# Fitting an antibody Fv to rubredoxin

The binder covers a patch of rubredoxin made mostly of loops, with a short helical stretch, where exposed leucines, valines and cysteines lie among acidic side chains. This target, from Gammaproteobacteria, belongs to a family of small iron-binding proteins.

Target sequence: MNTVVKEETSATTTADLGPRMQCSVCQWIYDPAKGEPMQDVAPGTPWSEVPDNFLCPECSLGKDVFEELASEQNE

Starting Fv: VH: EVKLVESGGGLVQPGGSLSLSCAASGFTFGDYFMTWVRQPPGKALEWLALILKESLNDTTEYSASVKGRFTISRDNSQSILYLQMNALRAEDSATYYCTRVLEGYMAFAYWGQGTTLTVSS VL: DIQMTQSPASLSVSVGETVTITCRATKNVAEALAWYQQKQGRSPQLLVYAADELADGVPSRFSGSGSGTQFSLRINSLQSEDFGNYYCQHDYTLPFTFGGGTKLEIK

The predicted pose of the binder on its target:
């Protein structure tokens, strides 16, 4: 039983969204904190939740060309 | 009207070199991605190379079949796309098309008439 | 590399019939799938992009469908000018690859 006692609405808003992702072709960066609202990807969306039909806004290639960037805390 | 005209095809011996060009008109050339695609006689299409728009520094990508032998480039002021082909082989014999990539996608919206390369001893 | 397999390789049909050509990808390409028509002796022309979006100037008797790994091109009320070769192509990632083609012959 996982009883989560929470005020975690604020923790959810500060939760680790995972890494930024960079297009290996054009170098555009997906930042989970910003999302990509023009493709209905809201701010706060981790890369794993970005739909498969997402395209790089700069070069129009799909998720397969994206590579993980190290987080600021890892560097 | 968007127009693409390839030129520079011909007969070349194996190991030789040839440069293709593609004259573009009817659009702001530097704002578009461009590609080269080839088609051997009676066979399917094969993508060769991609060059991104000027605002993305004309960045290039190649298929494995031509990487290291072919070079795509562009002159944005003259609206000309190039394909330098070196170390040519018999399997490079094909009709070569330049294409303009569709905005917002990577489909190939406009095609030239093609220019034919034959590599033969 | 993602391979594209088209079927059938050829078919012979009469004007006015409806045909369907299929294309399978070896990996998920989402909706990043285009169809081209190539008439004999001519350059390819884009028919469909993004799986189901008709390119400018393409007659509404053409339609595309599918997502992921399975795609179809449908031609309703076939016209004599529709004969030729049809190719699918994914544009999801590099390298871009084409199907082997489908030759459409008018009976």
């Amino acid at each position: 039983m996982n009883t989560v006692v929470k005020e975690e609405t604020s923790a959810t808003t500060t939760a680790d969204l995972g890494p930024r992702m960079q297009c290996s072709v054009c170098q555009w960066i997906y930042d989970p904190a910003k999302g990509e609202p023009m493709q209905d990807v809201a701010p706060g969306t981790p890369w794993s939740e970005v739909p498969d039909n997402f395209l790089c806004p700069e070069c129009s290639l799909g998720k397969d060309v994206f590579e993980e960037l190290a987080s600021e805390q890892n560097e | 009207e968007v127009k693409l005209v390839e030129s520079g095809g011909g007969l070349v011996q194996p190991g030789g070199s040839l440069s293709l060009s593609c004259a573009a008109s009817g659009f702001t050339f530097g704002d578009y991605f461009m590609t080269w695609v080839r088609q051997p006689p009676g066979k399917a299409l094969e993508w060769l190379a991609l060059i991104l728009k000027e605002s993305l520094n004309d960045t290039t990508e190649y298929s494995a079949s031509v990487k290291g032998r072919f070079t795509i480039s562009r002159d944005n002021s003259q609206s000309i796309l190039y394909l330098q082909m070196n170390a040519l082989r018999a399997e490079d014999s094909a009709t070569y098309y330049c294409t303009r990539v569709l905005e917002g996608y990577m489909a190939f919206a406009y095609w030239g008439q093609g220019t034919t390369l034959t590599v033969s001893s | 590399d993602i391979q594209m397999t088209q079927s059938p390789a050829s078919l012979s049909v009469s004007v006015g019939e409806t045909v369907t050509i299929t294309c399978r990808a070896t990996k998920n390409v989402a909706e990043a799938l285009a169809w081209y028509q190539q008439k004999q002796g001519r350059s390819p022309q884009l028919l469909v992009y993004a799986a189901d979006e008709l390119a400018d100037g393409v007659p509404s008797r053409f339609s595309g469908s599918g997502s992921g790994t399975q795609f179809s091109l449908r031609i309703n009320s076939l016209q004599s000018e529709d004969f030729g070769n049809y190719y699918c192509q994914h544009d999801y990632t590099l390298p871009f690859t084409f199907g082997g083609g489908t030759k459409l012959e008018i009976k």

HC and LC mark the binder's heavy and light chains, and numbering runs sequentially along each chain rather than by an antibody scheme. All structures and binding outcomes here are computed predictions, and none comes from an assay.

At the start, HC M106, LC L94 and LC F96 gather around target L61, while HC F33 and HC L52 rest against target C59 and C26, respectively. Each mutant is built on and compared with the reference, meaning the best design so far.

## The CDR-L3 loop

Q: What does LC Y92→W do to the starting design?

A: It is expected to enhance affinity. The tyrosine lies against target G62 and D64, pairs its backbone with that of G62, and hydrogen-bonds to the backbone of target K63. Tryptophan keeps all but the K63 bond, adds a hydrogen bond to D64, and reaches target N53 and L55. Its broader ring probably explains the gain.

Elsewhere, HC M106 shifts from target S60 to C59, and LC N28 loses its bond to target D52. This mutant becomes the reference.

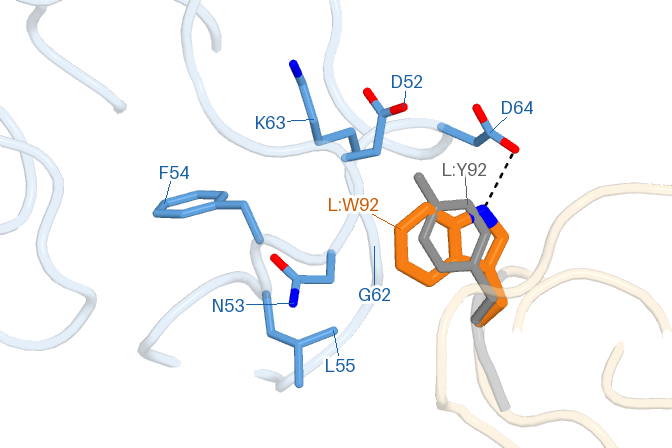
LC Y92→W with target D52 to L55 and G62 to D64, showing the old side chain in gray, the new one in orange and target residues in blue. Each close-up shows one of several predicted models, with close polar atoms joined by dashes; the text goes by what most predictions agree on, which may be fewer bonds.

Q: How does LC L94→F fare?

A: It underperforms in silico. In the current reference, the leucine sits against target V25. Phenylalanine touches both V25 and target L61, and HC L56 meets target C26, but LC W92 loses target N53. The larger ring may disturb its neighbors' fit, and leucine stays.

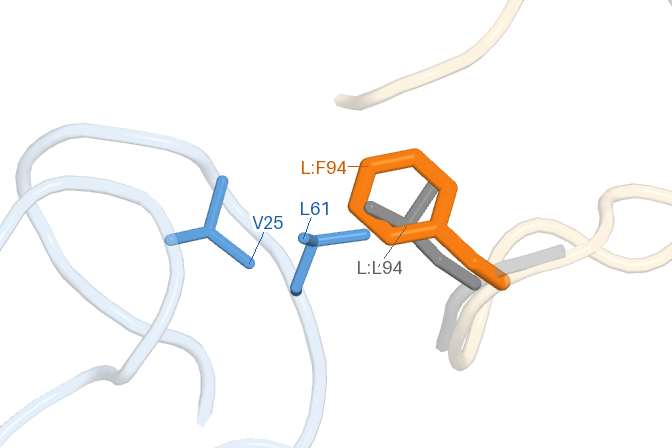
LC L94→F with target V25 and L61.

Q: What follows from LC T93→N?

A: Predicted affinity is essentially unchanged. Threonine only grazes target L61, D64 and V65, whereas asparagine hydrogen-bonds to D64. Such a bond may just repay the cost of displacing water, and the edit is not kept.

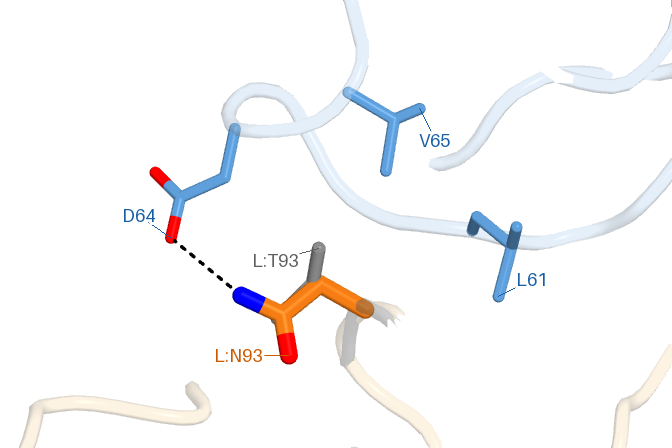
LC T93→N with target L61, D64 and V65.

Q: LC F96→Y adds a hydroxyl group. What is the effect?

A: The edit is computed to be strongly unfavorable. Either ring presses against target L61, and the only contact lost is between LC W92 and target N53, which hardly explains so large a drop. Possibly the hydroxyl is buried without a hydrogen-bond partner. Phenylalanine remains.

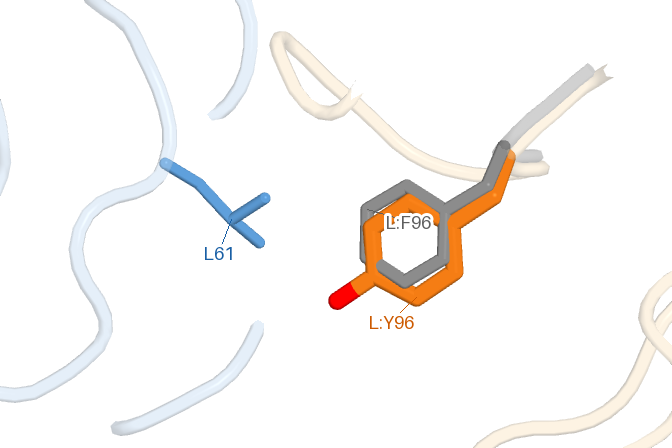
LC F96→Y with target L61.

Q: How does LC W92→D compare with the reference?

A: It is inferior by the score. The backbone bond to target G62 survives, but the indole's packing across target N53, L55, G62 and D64 disappears, along with the hydrogen bond to D64. The new carboxylate also lies near the negative charge of D64. Lost coverage and repulsion probably outweigh a new contact from HC Y105 to target L55 and the restored bond from LC N28 to target D52. Tryptophan is retained.

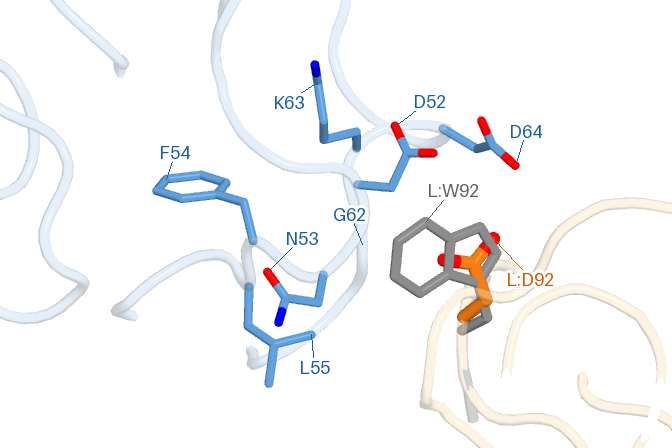
LC W92→D with target D52 to L55 and G62 to D64.

## CDR-H2 and CDR-H3

Q: What happens when HC L52→R and HC L56→Y are made together in CDR-H2?

A: The pair is expected to reduce affinity sharply and is dropped. In the reference, HC L52 covers target V25 and C26, while HC L56 skims target C26 and E58. The mutant cannot be placed reliably on the target, so its contacts are unknown and neither edit can be singled out.

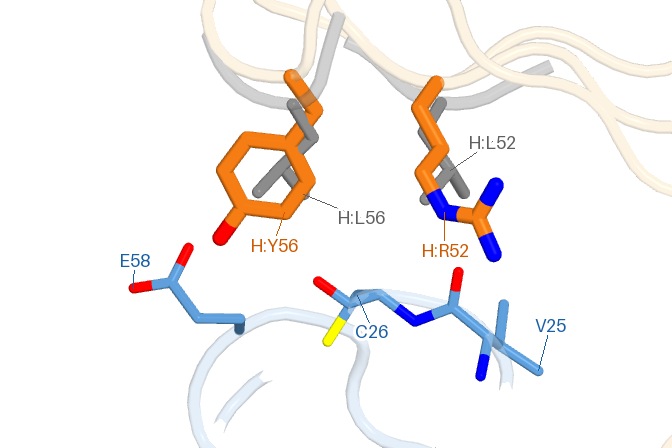
HC L52→R and HC L56→Y, laid onto the reference pose, with target V25, C26 and E58.

Q: What about HC L52→Q combined with HC Y105→L in CDR-H3?

A: This mutant underperforms by a wide margin in silico. Glutamine trades the leucine's packing for a hydrogen bond to the backbone of target V25, while either residue at HC 105 only brushes target S60. Losing nonpolar contact is a plausible cost, but the two effects cannot be separated. Neither edit is kept.

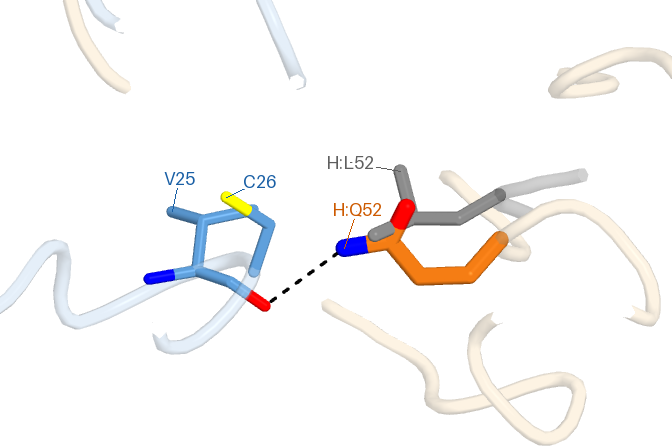
HC L52→Q with target V25 and C26.

Q: HC M106→D puts a charge into CDR-H3. How does it fare?

A: It is about level with the reference by the score. Methionine contacts target C59 and L61, and aspartate contacts target S60 instead. Meanwhile, HC Y105 gains a backbone hydrogen bond to S60 and LC L94 reaches L61, which may offset the loss. Methionine stays.

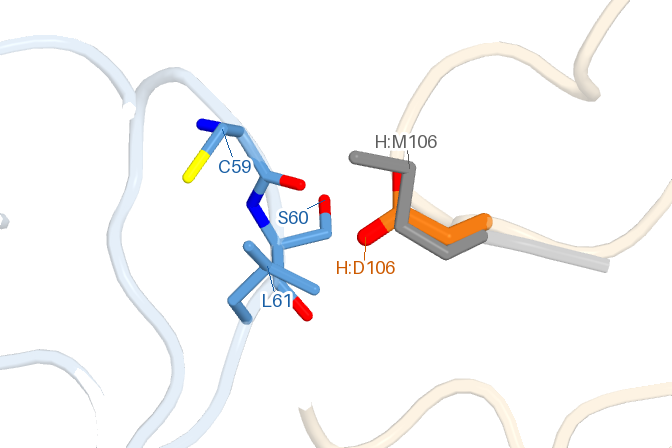
HC M106→D with target C59, S60 and L61.

Q: What does HC L52→V do on its own?

A: The edit is computed to be unfavorable. Valine is shorter than leucine, scarcely reaches target V25 and leaves target C26. HC K53 gains a salt bridge to target E58, but apparently this does not replace the lost packing. The reference keeps leucine.

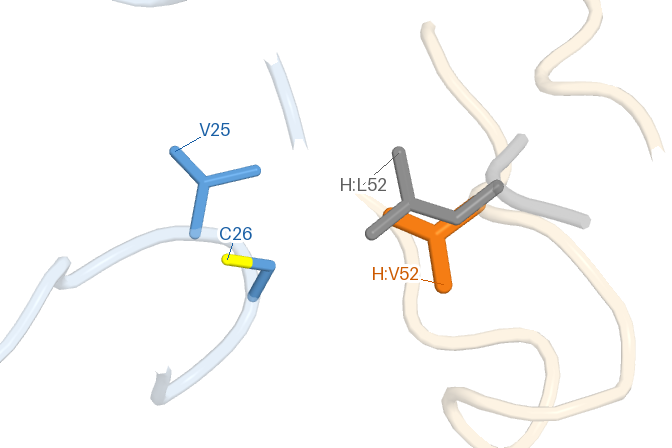
HC L52→V with target V25 and C26.

## The CDR3 loops of both chains

Q: What results from pairing HC M106→P with LC W92→M?

A: The mutant is far inferior by the score. Proline touches target S60 in place of C59 and L61. Methionine at LC 92 holds target G62 through packing and the backbone bond, but gives up target N53, L55 and D64. Both edits shed hydrophobic contact, so either could contribute, and both are discarded.

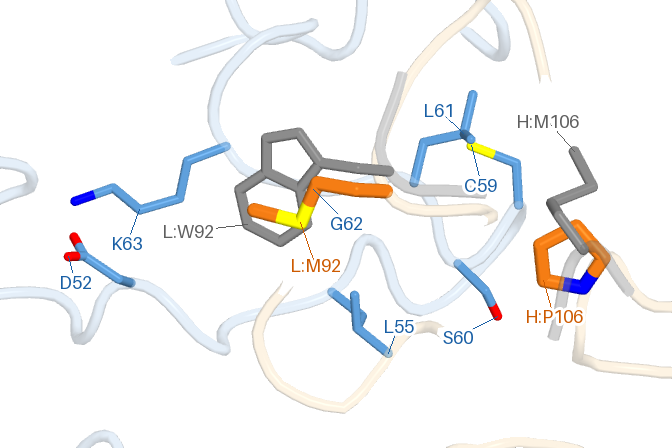
LC W92→M and HC M106→P with target D52, L55 and C59 to K63.

Q: How do LC W92→E and LC T93→N perform together?

A: A large reduction in affinity is expected. Glutamate keeps the backbone bond to target G62, lies against G62 and D64, and bonds to the backbones of target K63 and D64, but misses N53 and L55. Asparagine settles against target D64 and V65. Elsewhere, HC Y105, HC M106 and LC N28 gain target L55, S60 and D52, respectively, while HC L52 loses target V25.

Because LC T93→N alone is neutral, suspicion falls on replacing the indole with an acid near target D64, though the edits may interact. The reference stands.

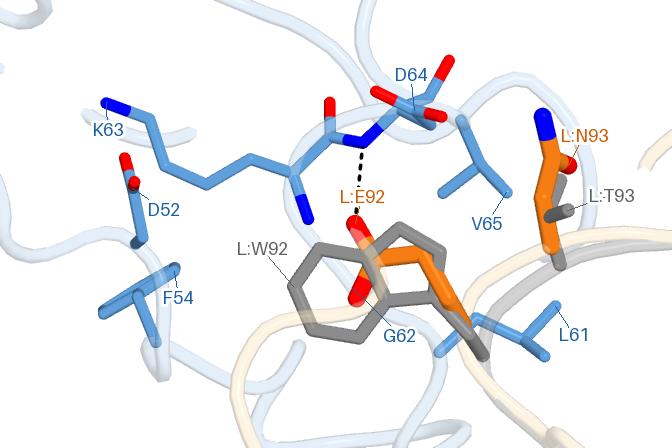
LC W92→E and LC T93→N with target D52, F54 and L61 to V65.

## The CDR-L1 loop

Q: What is the effect of LC A30→Q together with LC A32→S?

A: The pair outperforms the reference in silico. Alanine at LC 30 touches only target N53, whereas the longer glutamine also reaches target D52. At LC 32, alanine has no consistent contact and serine just brushes target L55. A neutral amide plausibly suits this polar edge, but neither edit is tested alone. Both enter the new reference.

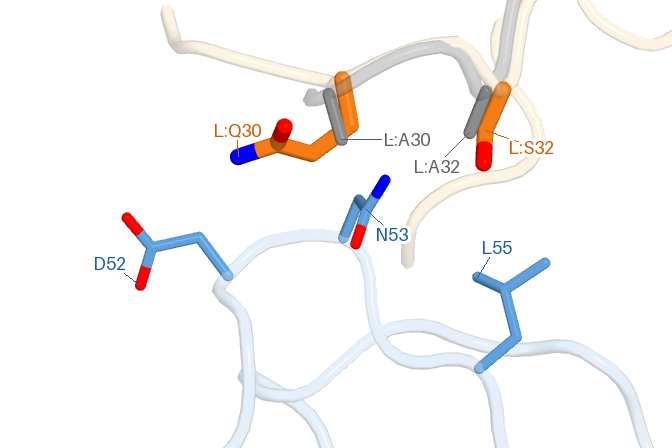
LC A30→Q and LC A32→S with target D52, N53 and L55.

## The HC side of the cysteine loops

Q: How does HC L52→W fare?

A: It is expected to reduce affinity. Tryptophan contacts target V25 and C26 just as leucine does, and LC E31 gains a hydrogen bond to target N53, so the contacts do not explain the decline. Taken with the valine result, it suggests a preference for leucine's size and shape. Leucine is retained.

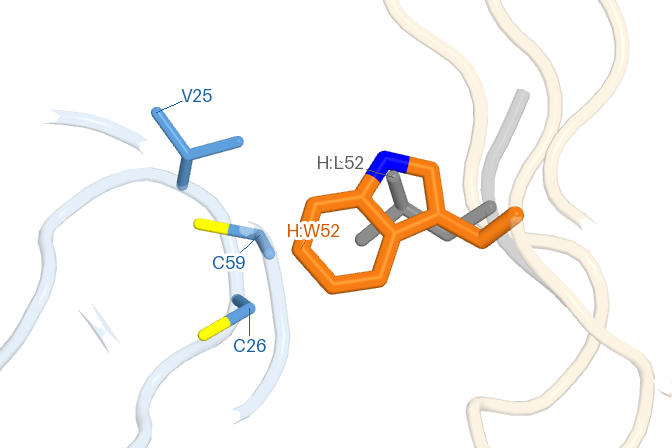
HC L52→W with target V25, C26 and C59.

Q: What does HC F33→H do in CDR-H1?

A: The edit is computed to be roughly neutral. Packing against target C59 gives way to a hydrogen bond with the backbone of target E58. HC L56 also meets E58, and LC E31 bonds to target N53. The gains seem to balance the loss, and phenylalanine stays.

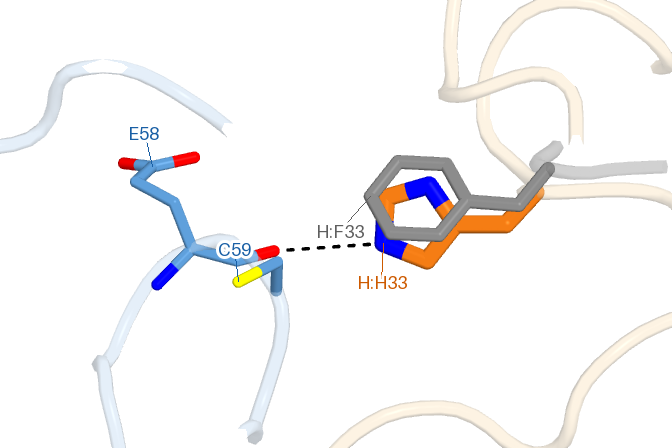
HC F33→H with target E58 and C59.

## Across CDR-L3 and CDR-L1

Q: LC L94→I moves a side-chain branch. What follows?

A: The mutant roughly ties with the reference in silico. Leucine's firm contact with target V25 becomes glancing contact with target V25, L61 and V65, and LC W92 loses target N53. This position appears to tolerate a similarly sized aliphatic residue more readily than phenylalanine. The edit is not adopted.

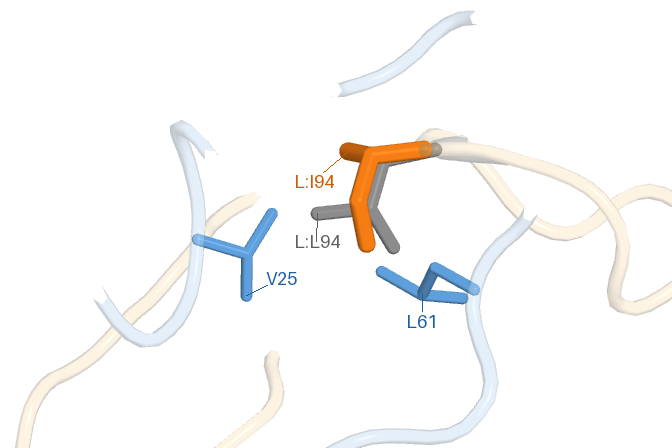
LC L94→I with target V25 and L61.

Q: How does LC S32→Y compare?

A: Little change in affinity is expected. Tyrosine lies against target N53 and L55 and bonds to the N53 backbone, but LC W92 loses both residues, so one ring seems simply to take over from another. HC L52 also loses target V25, while HC L56, LC E31 and LC T93 gain target E58, N53 and D64, respectively. Serine remains.

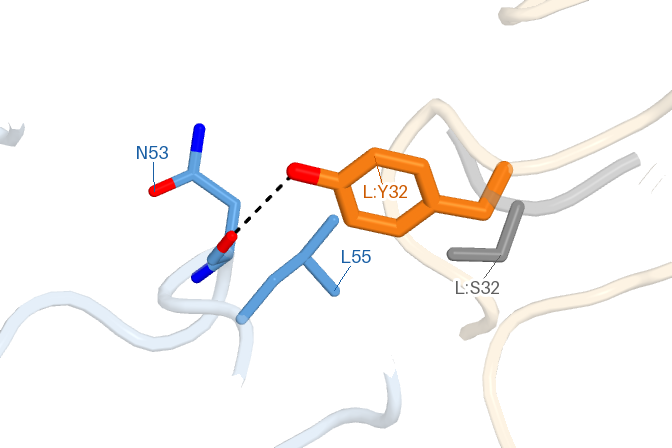
LC S32→Y with target N53 and L55.

Q: What is the effect of LC D91→V in CDR-L3?

A: The mutant is superior by the score. Both side chains only graze target S60 and L61, and the contacts change around them. HC Y105 now rests against S60, and the backbone hydrogen bond to S60 passes from HC G104 to HC M106. HC M106 loses target C59, and LC W92 loses target N53.

The benefit is probably indirect, perhaps from removing a charge near a hydrophobic patch on an acidic target or from letting CDR-H3 resettle. The edit is kept.

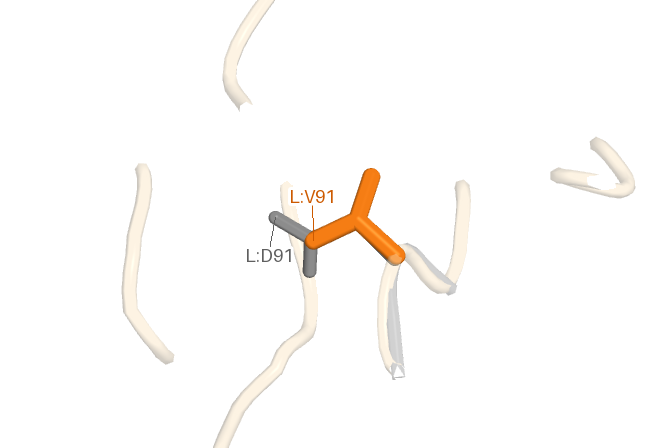
LC D91→V, with no target residue near enough to be drawn.

## The whole interface

The best design carries LC A30→Q, A32→S, D91→V and Y92→W. It far outperforms the starting Fv in silico, and its interface is predicted with confidence.

Final Fv: VH: EVKLVESGGGLVQPGGSLSLSCAASGFTFGDYFMTWVRQPPGKALEWLALILKESLNDTTEYSASVKGRFTISRDNSQSILYLQMNALRAEDSATYYCTRVLEGYMAFAYWGQGTTLTVSS VL: DIQMTQSPASLSVSVGETVTITCRATKNVQESLAWYQQKQGRSPQLLVYAADELADGVPSRFSGSGSGTQFSLRINSLQSEDFGNYYCQHVWTLPFTFGGGTKLEIK

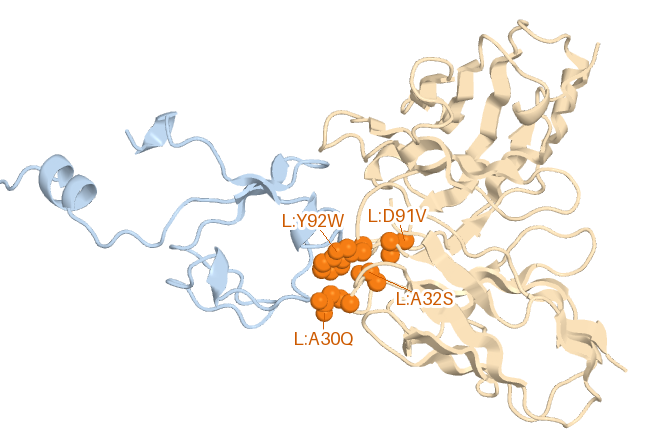
The final complex, with the target in pale blue, the binder in pale orange and side chains that differ from the start as orange spheres.

The predictions favor a binder that covers this target's nonpolar patches with closely fitting side chains. Tryptophan at LC 92 spans target L55, G62 and D64, while LC F96 and HC M106 meet target L61. Leucine at HC 52 covers target V25 and C26, with a medium aliphatic residue at LC 94 also beside V25. HC 33 and HC 106 each tolerate a polar replacement, without gain.

Around this core, the predictions favor valine over aspartate at LC 91, and LC Q30 together with LC S32 near target D52, N53 and L55. In the final model, HC K53 and LC K27 form salt bridges to target E58 and D64, respectively, though neither lysine is tested by an edit.

The predictions disfavor an acid at LC 92, tyrosine at LC 96, phenylalanine at LC 94, and a smaller or much larger residue at HC 52. They show little reward for new contacts that merely displace existing ones.